# Substitutions in a minibinder against a bacterial polymer-forming cytoskeletal protein

The target was a polymer-forming cytoskeletal protein from bacteria.

Target sequence: MKYGVDYIDGVEVPQLVITEDFVIKGEHRGTVHVESGTLTIQGELHGTLDIQKGAKVIISGEQHGTVSVASGAEVIVYGELHGTTIINCESVVIVEEGGKLAGTLKNEGQLIIRGVFGGAQSGNGKLVLEENGQIKQPIIKNGISYYKWD

Starting minibinder, 83 residues: DNNTLEAFLSENYVYVILNGGLGIYVPRPGLEYKKIKRELYKLLKKVKDKKERKELEELVEEFLEELKEFLEEIRRKRKKKKQ

The predicted pose of the binder on its target:
């Protein structure tokens, strides 16, 4: 087994490996590795999303958890991306109009925002606002950042 | 250098991220103070360094006070919508 297993409701479940075009239509819990091809998330993914070189992910539904975008990989967000997003050098995440990235961003590549981004940022990557792209500002109180979403 | 807590607050969920890594996500139904508090303390138990955990606990306690106000605000908004 190349990766590992997840424990879901007390059951050992192999982590999902994507090597060609694939669609998640409903709810998936667990770790997903996208080695190649295009994964489209129409439903909800709850878990870590490991996106490897040359792979592509399209999120029209929801992603909850950590997303790691390797060099040469691409993510396009029409829906919602929550949790921690790690953009490695020479990789790109595009938040399209209507899309939302709500969470911590560790950016060493490129993030293009045509929708809304809110969260803490770190890294030396580029953040580019295009069209009607917006960065939601937090309210900071006693060292805590509060992002209120409507 | 400093410990951080980021809170993402919505009528439909609460997301909290500690130090840009460890996080909890509590959506509706079940968006309740007691559940969020429990999940945050579970998260704190995963922090092995005593000093880091204590500092994060202070941030969590501060957040929990603000959370009470936020959840009351949500409750009031839902009450107005039903009237």
């Amino acid at each position: 087994m190349k990766y590992g297993v997840d424990y879901i409701d007390g059951v050992e479940v192999p982590q999902l490996v994507i090597t060609e075009d694939f669609v998640i239509k409903g709810e998936h819990r667990g770790t997903v590795h996208v080695e190649s091809g295009t994964l489209t998330i129409q439903g909800e993914l709850h878990g870590t999303l490991d996106i490897q070189k040359g792979a592509k992910v399209i999120i029209s539904g929801e992603q909850h958890g950590t997303v790691s975008v390797a060099s040469g990989a691409e993510v396009i967000v029409y829906g919602e991306l929550h949790g921690t997003t790690i953009i490695n050098c020479e990789s790109v995440v595009i938040v399209e109009e209507g899309g939302k990235l709500a969470g911590t961003l560790k950016n060493e590549g490129q993030l293009i925002i045509r929708g809304v981004f809110g969260g803490a940022q770190s890294g030396n990557g580029k953040l580019v606002l295009e069209e009607n792209g917006q960065i939601k500002q937090p309210i900071i109180k006693n060292g805590i950042s509060y992002y209120k979403w409507d | 250098d400093n410990n951080t807590l980021e809170a993402f607050l919505s009528e439909n969920y609460v997301y909290v991220i500690l130090n840009g890594g460890l996080g909890i996500y509590v959506p509706r139904p079940g968006l309740e103070y007691k559940k969020i508090k429990r999940e945050l303390y579970k998260l704190l138990k995963k922090v092995k360094d005593k000093k880091e955990r204590k500092e994060l606990e202070e941030l969590v306690e501060e957040f929990l006070e603000e959370l009470k106000e936020f959840l009351e605000e949500i409750r009031r908004k839902r009450k107005k919508k039903k009237q």

The site comprised a target strand, Ile144 to Trp149, and a neighbouring surface that included His64, His82, Gly83, Gly103 and Thr104. The binder's first strand paired with that strand, its second and third strands covered the neighbouring surface, and its second helix lay against target Ile144 and Tyr146. All structures and binding effects were computed, and none was tested experimentally.

## p.Phe8Thr and p.Leu59Tyr

With p.Phe8Thr and p.Leu59Tyr, predicted association with the target deteriorated sharply. First-strand Phe8 had rested against target Ala102, Gly103, Gly119 and Tyr147, and helical Leu59 against target Ile144. The mutant could not be placed reliably, and neither substitution could be blamed alone.

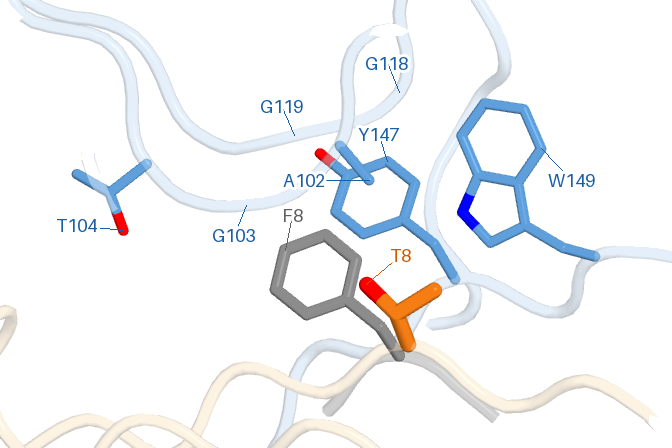
Binder p.Phe8Thr near target Gly103 and Tyr147, with the old side chain gray, the new one orange and target residues blue. Throughout, dashed lines are the polar contacts of just the one model drawn; the text follows the consensus of the predictions, so the two can differ.

## p.Ala7Ile and p.Ile17Tyr

Versus the working design, still the starting sequence, the p.Ala7Ile and p.Ile17Tyr mutant was predicted to be the weaker binder. Ile7 kept the strand pairing and reached target Ile144. On the second strand, Tyr17 retained target Gly83 but lost Gly103 and Thr104, while binder Glu6 lost its hydrogen bonds. The larger ring may have fitted this surface poorly.

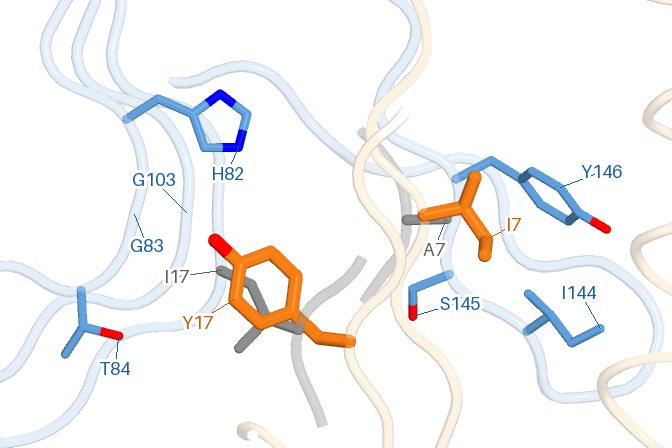
Binder p.Ala7Ile and p.Ile17Tyr with target Gly83, Gly103, Ile144 and Tyr146.

## p.Glu6His and p.Ile74Val

If tested, p.Glu6His with p.Ile74Val was expected to come out ahead of the working design. First-strand Glu6 had hydrogen-bonded to target Thr104 and Ala120; His6 instead lay against both and Ser145. Binder Tyr15 also gained a hydrogen bond to target His64. Helical position 74 made no lasting contact either way, suggesting, without proof, that histidine mattered more. Both substitutions were carried forward.

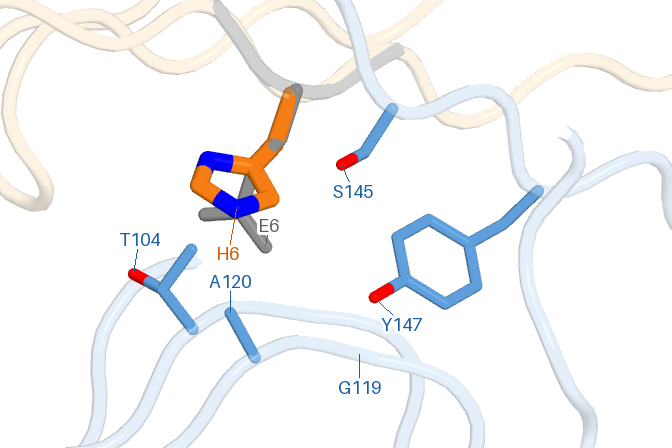
Binder p.Glu6His beside target Thr104, Ala120 and Ser145.

## p.Ile24Val and p.Phe63Leu

Probably, p.Ile24Val and p.Phe63Leu left the binder holding the target far less tightly, according to the prediction. Third-strand Ile24 had made no persistent target contact, whereas helical Phe63 had met target Tyr146. No dependable arrangement emerged to explain the loss, and the pair was dropped.

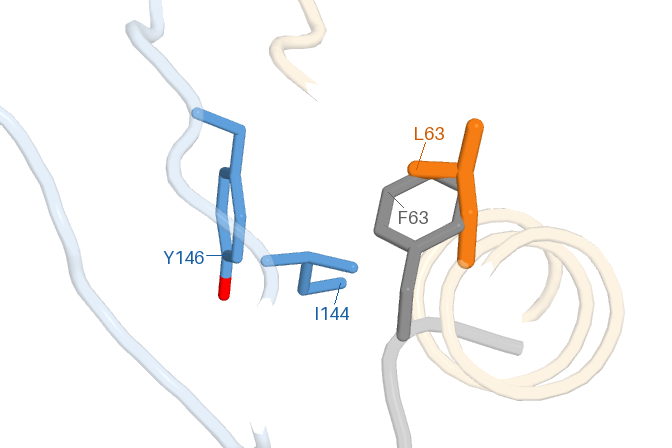
Binder p.Phe63Leu with target Ile144 and Tyr146.

## p.Ala7Lys and p.Phe8Leu

The prediction for p.Ala7Lys with p.Phe8Leu on the target: probable severe impairment. The pair put a charge beside target Tyr146 and removed the ring lying over target Gly103. Either could have disturbed the first strand, but the modelled complex was too uncertain to tell.

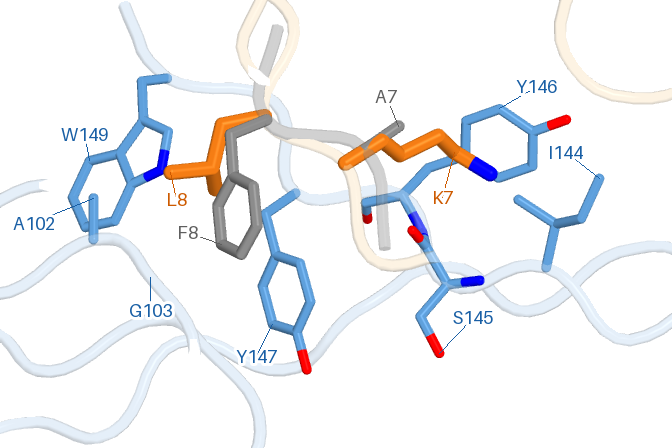
Binder p.Ala7Lys and p.Phe8Leu, laid onto the earlier design's pose, near target Gly103, Tyr146 and Tyr147.

## p.Leu5Ala and p.Phe8Leu

When p.Leu5Ala and p.Phe8Leu were made, computed binding went down steeply. First-strand Ala5 preserved the contacts with target Ile144 and Ser145. Leu8 reached target Trp149 but lost Gly119, and binder His6 and Tyr15 lost target Thr104 and His64, respectively. Branched leucine seemed a poor replacement for a flat ring.

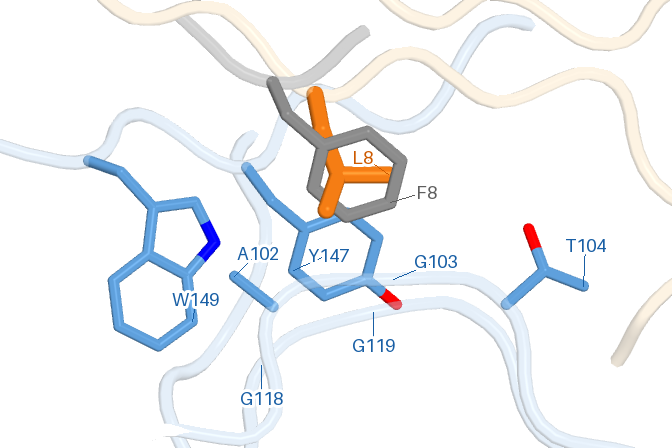
Binder p.Phe8Leu among target Ala102, Gly119, Tyr147 and Trp149.

## p.Tyr15Arg and p.Phe63Leu

With p.Tyr15Arg and p.Phe63Leu, modelled association seemed to improve. Second-strand Arg15 kept the hydrogen bond to target His64 and the contact with His82, and also reached Gly83. Leu63 touched target Ile144 as well as Tyr146. Both substitutions joined the working design, their shares unresolved. Leu63 was evidently tolerable here, so its earlier setback may have involved p.Ile24Val.

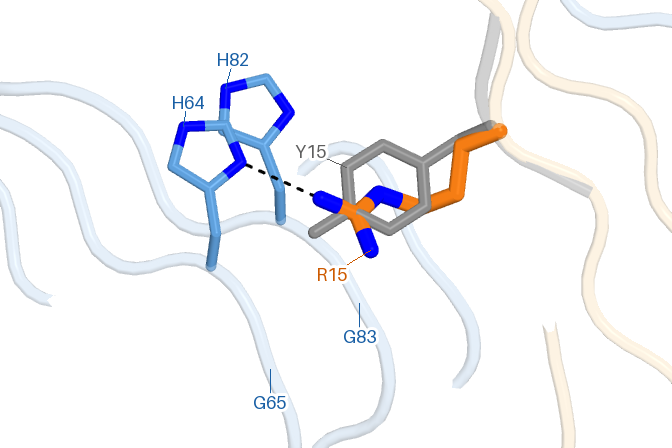
Binder p.Tyr15Arg beside target His64, His82 and Gly83.

## p.Phe8Leu

Versus the working design, the p.Phe8Leu mutant was predicted to be much the weaker binder. Phe8 had covered target Ala102, Gly103, Thr104, Gly119 and Tyr147; with leucine, no convincing complex formed. This isolated the substitution's cost. Glycines leave backbone exposed, and a broad aromatic face probably covered it better.

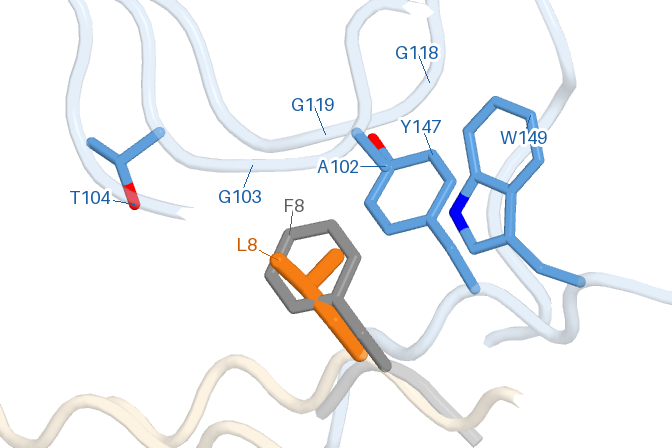
Binder p.Phe8Leu with target Gly103, Thr104, Gly119 and Tyr147.

## p.Ile17Leu and p.Tyr25Thr

If tested, p.Ile17Leu with p.Tyr25Thr was expected to fall behind the working design. Leu17 lost target Gly83 and only grazed Thr104, while third-strand Thr25 gave up tyrosine's contact with target His64. Isoleucine's preference for strands and tyrosine's reach could both have mattered.

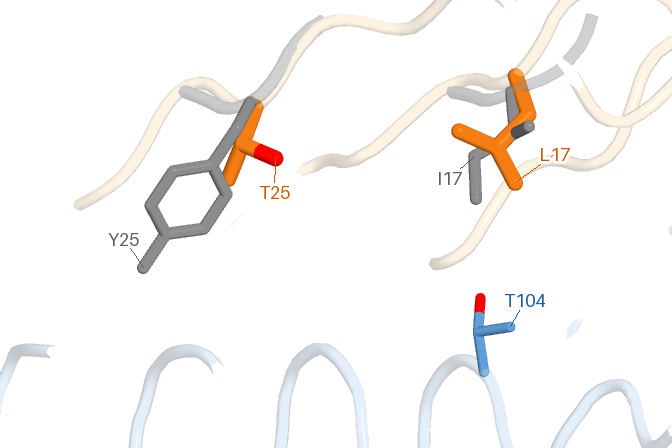
Binder p.Ile17Leu and p.Tyr25Thr with target Thr104, the old binder laid onto the new pose.

## p.Arg15Ser

Probably, p.Arg15Ser left the modelled binder attached less tightly. Arginine had reached target His64, His82 and Gly83, whereas serine held none of them consistently. Although polar, it was apparently too short to span the gap.

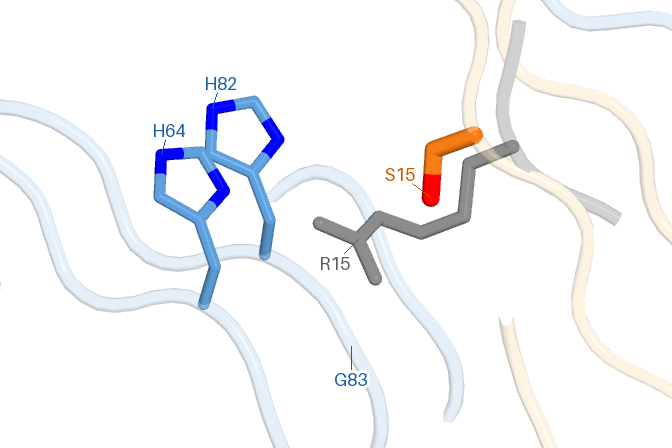
Binder p.Arg15Ser near target His64, His82 and Gly83.

## p.Arg15Glu

The prediction for p.Arg15Glu on the target: probable improvement. Glu15 traded arginine's contacts for a hydrogen bond to the backbone of target Gly83. Binder His6 added contacts with target Ser145 and Tyr147, and binder Tyr25 with target His46. Reach and a well-placed polar group seemed to matter more than positive charge. Glu15 entered the working design.

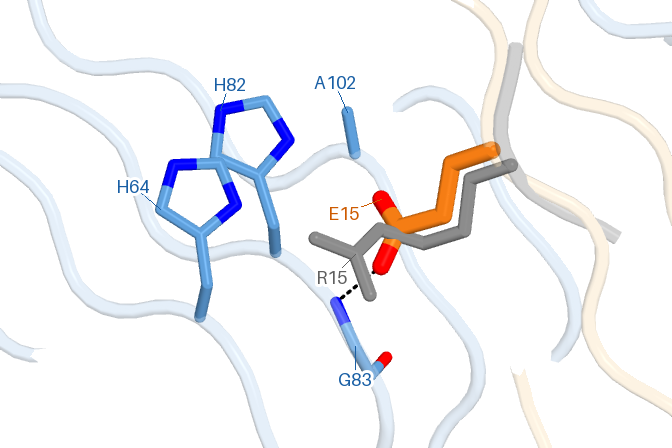
Binder p.Arg15Glu near target His64, His82 and Gly83.

## p.Ala7Phe and p.Ser10Lys

When p.Ala7Phe and p.Ser10Lys were made, predicted binding stayed about the same. The first strand shifted, with position 7 pairing with target Tyr147 and Trp149 instead of Ser145 and Tyr147. Ser10 had contacted target Trp149 and Asp150; Lys10 stayed by Asp150 and formed a salt bridge with target Glu80, but approached the like-charged target Lys100. Gains and losses may have cancelled, and neither substitution was kept.

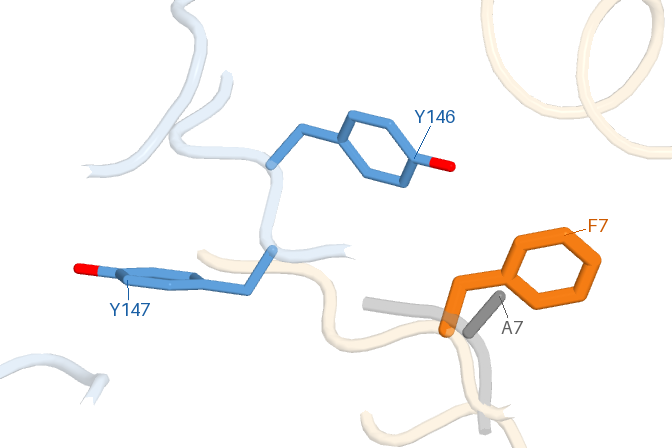
Binder p.Ala7Phe with target Tyr146 and Tyr147, the old binder laid onto the new pose.

## p.Phe8Met and p.Tyr13Trp

With p.Phe8Met and p.Tyr13Trp, computed association seemed to deteriorate. Met8 gained target Trp149 but lost Ala102, Thr104 and Gly119. Second-strand Trp13 kept target His82 and added Trp149. Losing the ring at position 8 was a plausible cause, although tryptophan's effect was not separated.

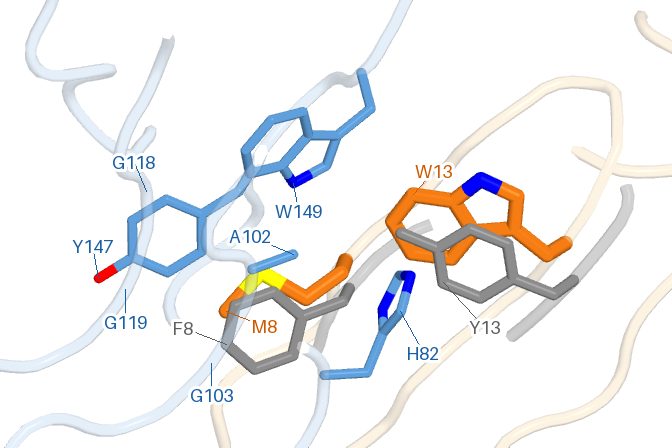
Binder p.Phe8Met and p.Tyr13Trp with target His82, Gly103, Tyr147 and Trp149.

## p.Tyr25Thr and p.Leu63Trp

Versus the working design, the p.Tyr25Thr and p.Leu63Trp mutant was predicted to bind far more weakly. Tyr25 had touched target His46 and His64, and Leu63 target Tyr146. Lost histidine contacts or crowding by tryptophan were possible causes, but the mutant's placement was too doubtful to distinguish them.

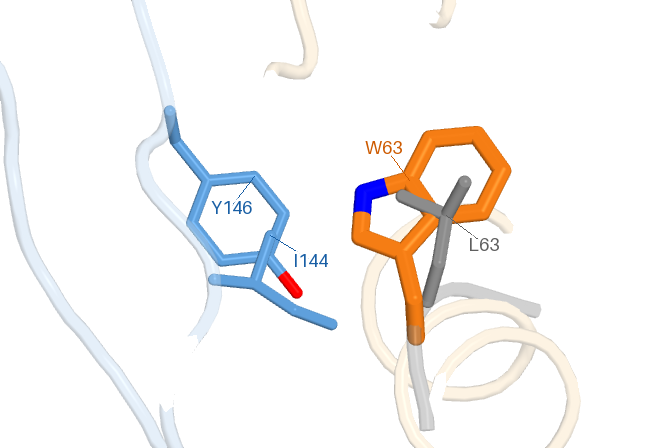
Binder p.Leu63Trp, laid onto the earlier design's pose, beside target Ile144 and Tyr146.

## p.His6Phe and p.Ser10Asp

If tested, p.His6Phe with p.Ser10Asp was expected to come out far behind the working design. Phe6 lost target Thr104. Asp10 lost serine's hydrogen bond to target Asp150 and only brushed Trp149. Repulsion between the aspartates may have added to the cost of removing a polar ring.

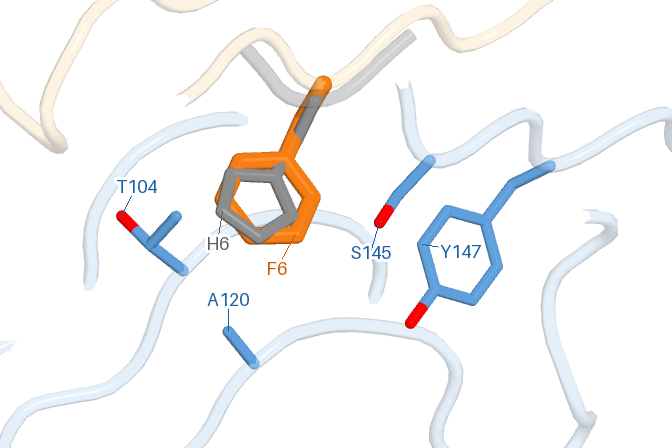
Binder p.His6Phe with target Thr104, Ala120, Ser145 and Tyr147.

## p.Ala7Val and p.Gly20Pro

Probably, p.Ala7Val and p.Gly20Pro left the modelled binder attached about as tightly. Val7 kept the strand pairing and added target Ile144. In the binder's loop, Pro20 lost glycine's backbone hydrogen bond to target Thr84, but binder Gly21 supplied one, perhaps compensating. Neither substitution was retained.

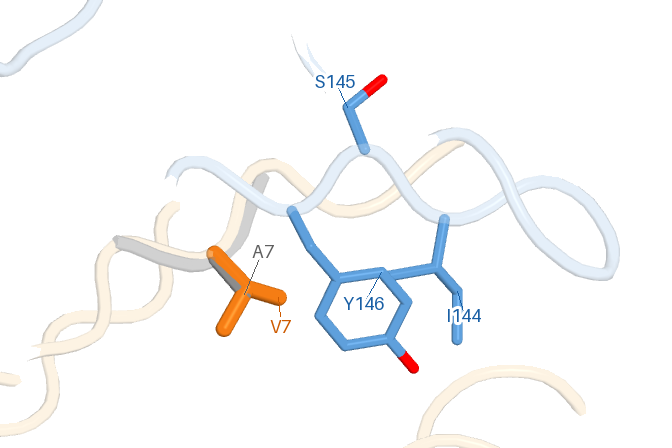
Binder p.Ala7Val beside target Ile144, Ser145 and Tyr146.

## p.Tyr13Ile

The prediction for p.Tyr13Ile on the target: probable major impairment. Tyr13 had leaned on target His82, and the mutant found no trustworthy bound position. Because tryptophan had preserved that contact, an aromatic ring seemed to suit the histidine.

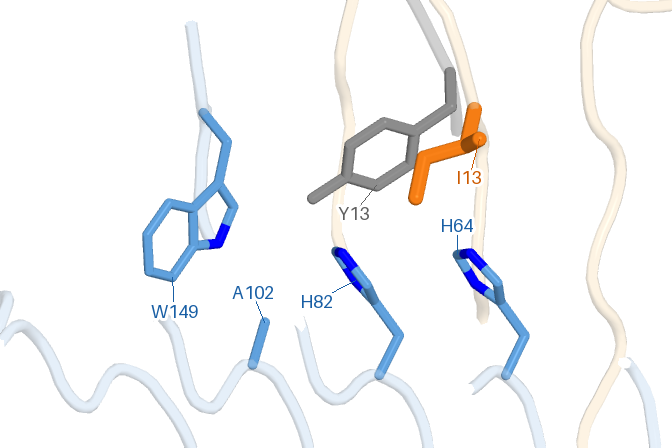
Binder p.Tyr13Ile near target His82 and Trp149.

## The resulting design and what the target wanted

The best design carried p.Glu6His, p.Tyr15Glu, p.Phe63Leu and p.Ile74Val. It had a confidently modelled interface and was predicted to bind far better than the start.

Final sequence: DNNTLHAFLSENYVEVILNGGLGIYVPRPGLEYKKIKRELYKLLKKVKDKKERKELEELVEELLEELKEFLEEVRRKRKKKKQ

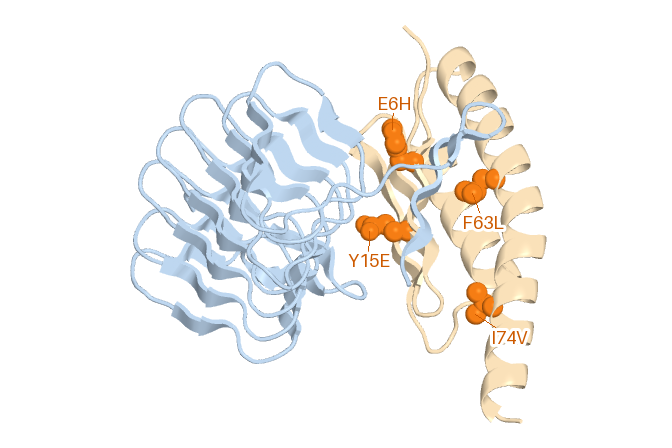
The whole final complex, with the target pale blue, the binder pale orange and side chains differing from the start as orange spheres.

The predictions favored a binder strand paired through positions 5, 7 and 9 with target Ser145, Tyr147 and Trp149. Single substitutions gave the clearest side-chain preferences: Phe8 over the target's glycine-rich patch, aromatic Tyr13 against target His82, and a long polar residue at 15, best of all glutamate, near target Gly83.

Paired substitutions more tentatively favored, on the binder, a polar ring at 6, serine at 10, isoleucine at 17, tyrosine at 25 and leucine at 63. Position 7 accepted valine or phenylalanine in pairs that brought no net gain. The predictions argued against non-aromatic residues at binder positions 8 and 13, a short side chain at 15 and, less certainly, an acid at 10 or tryptophan at 63.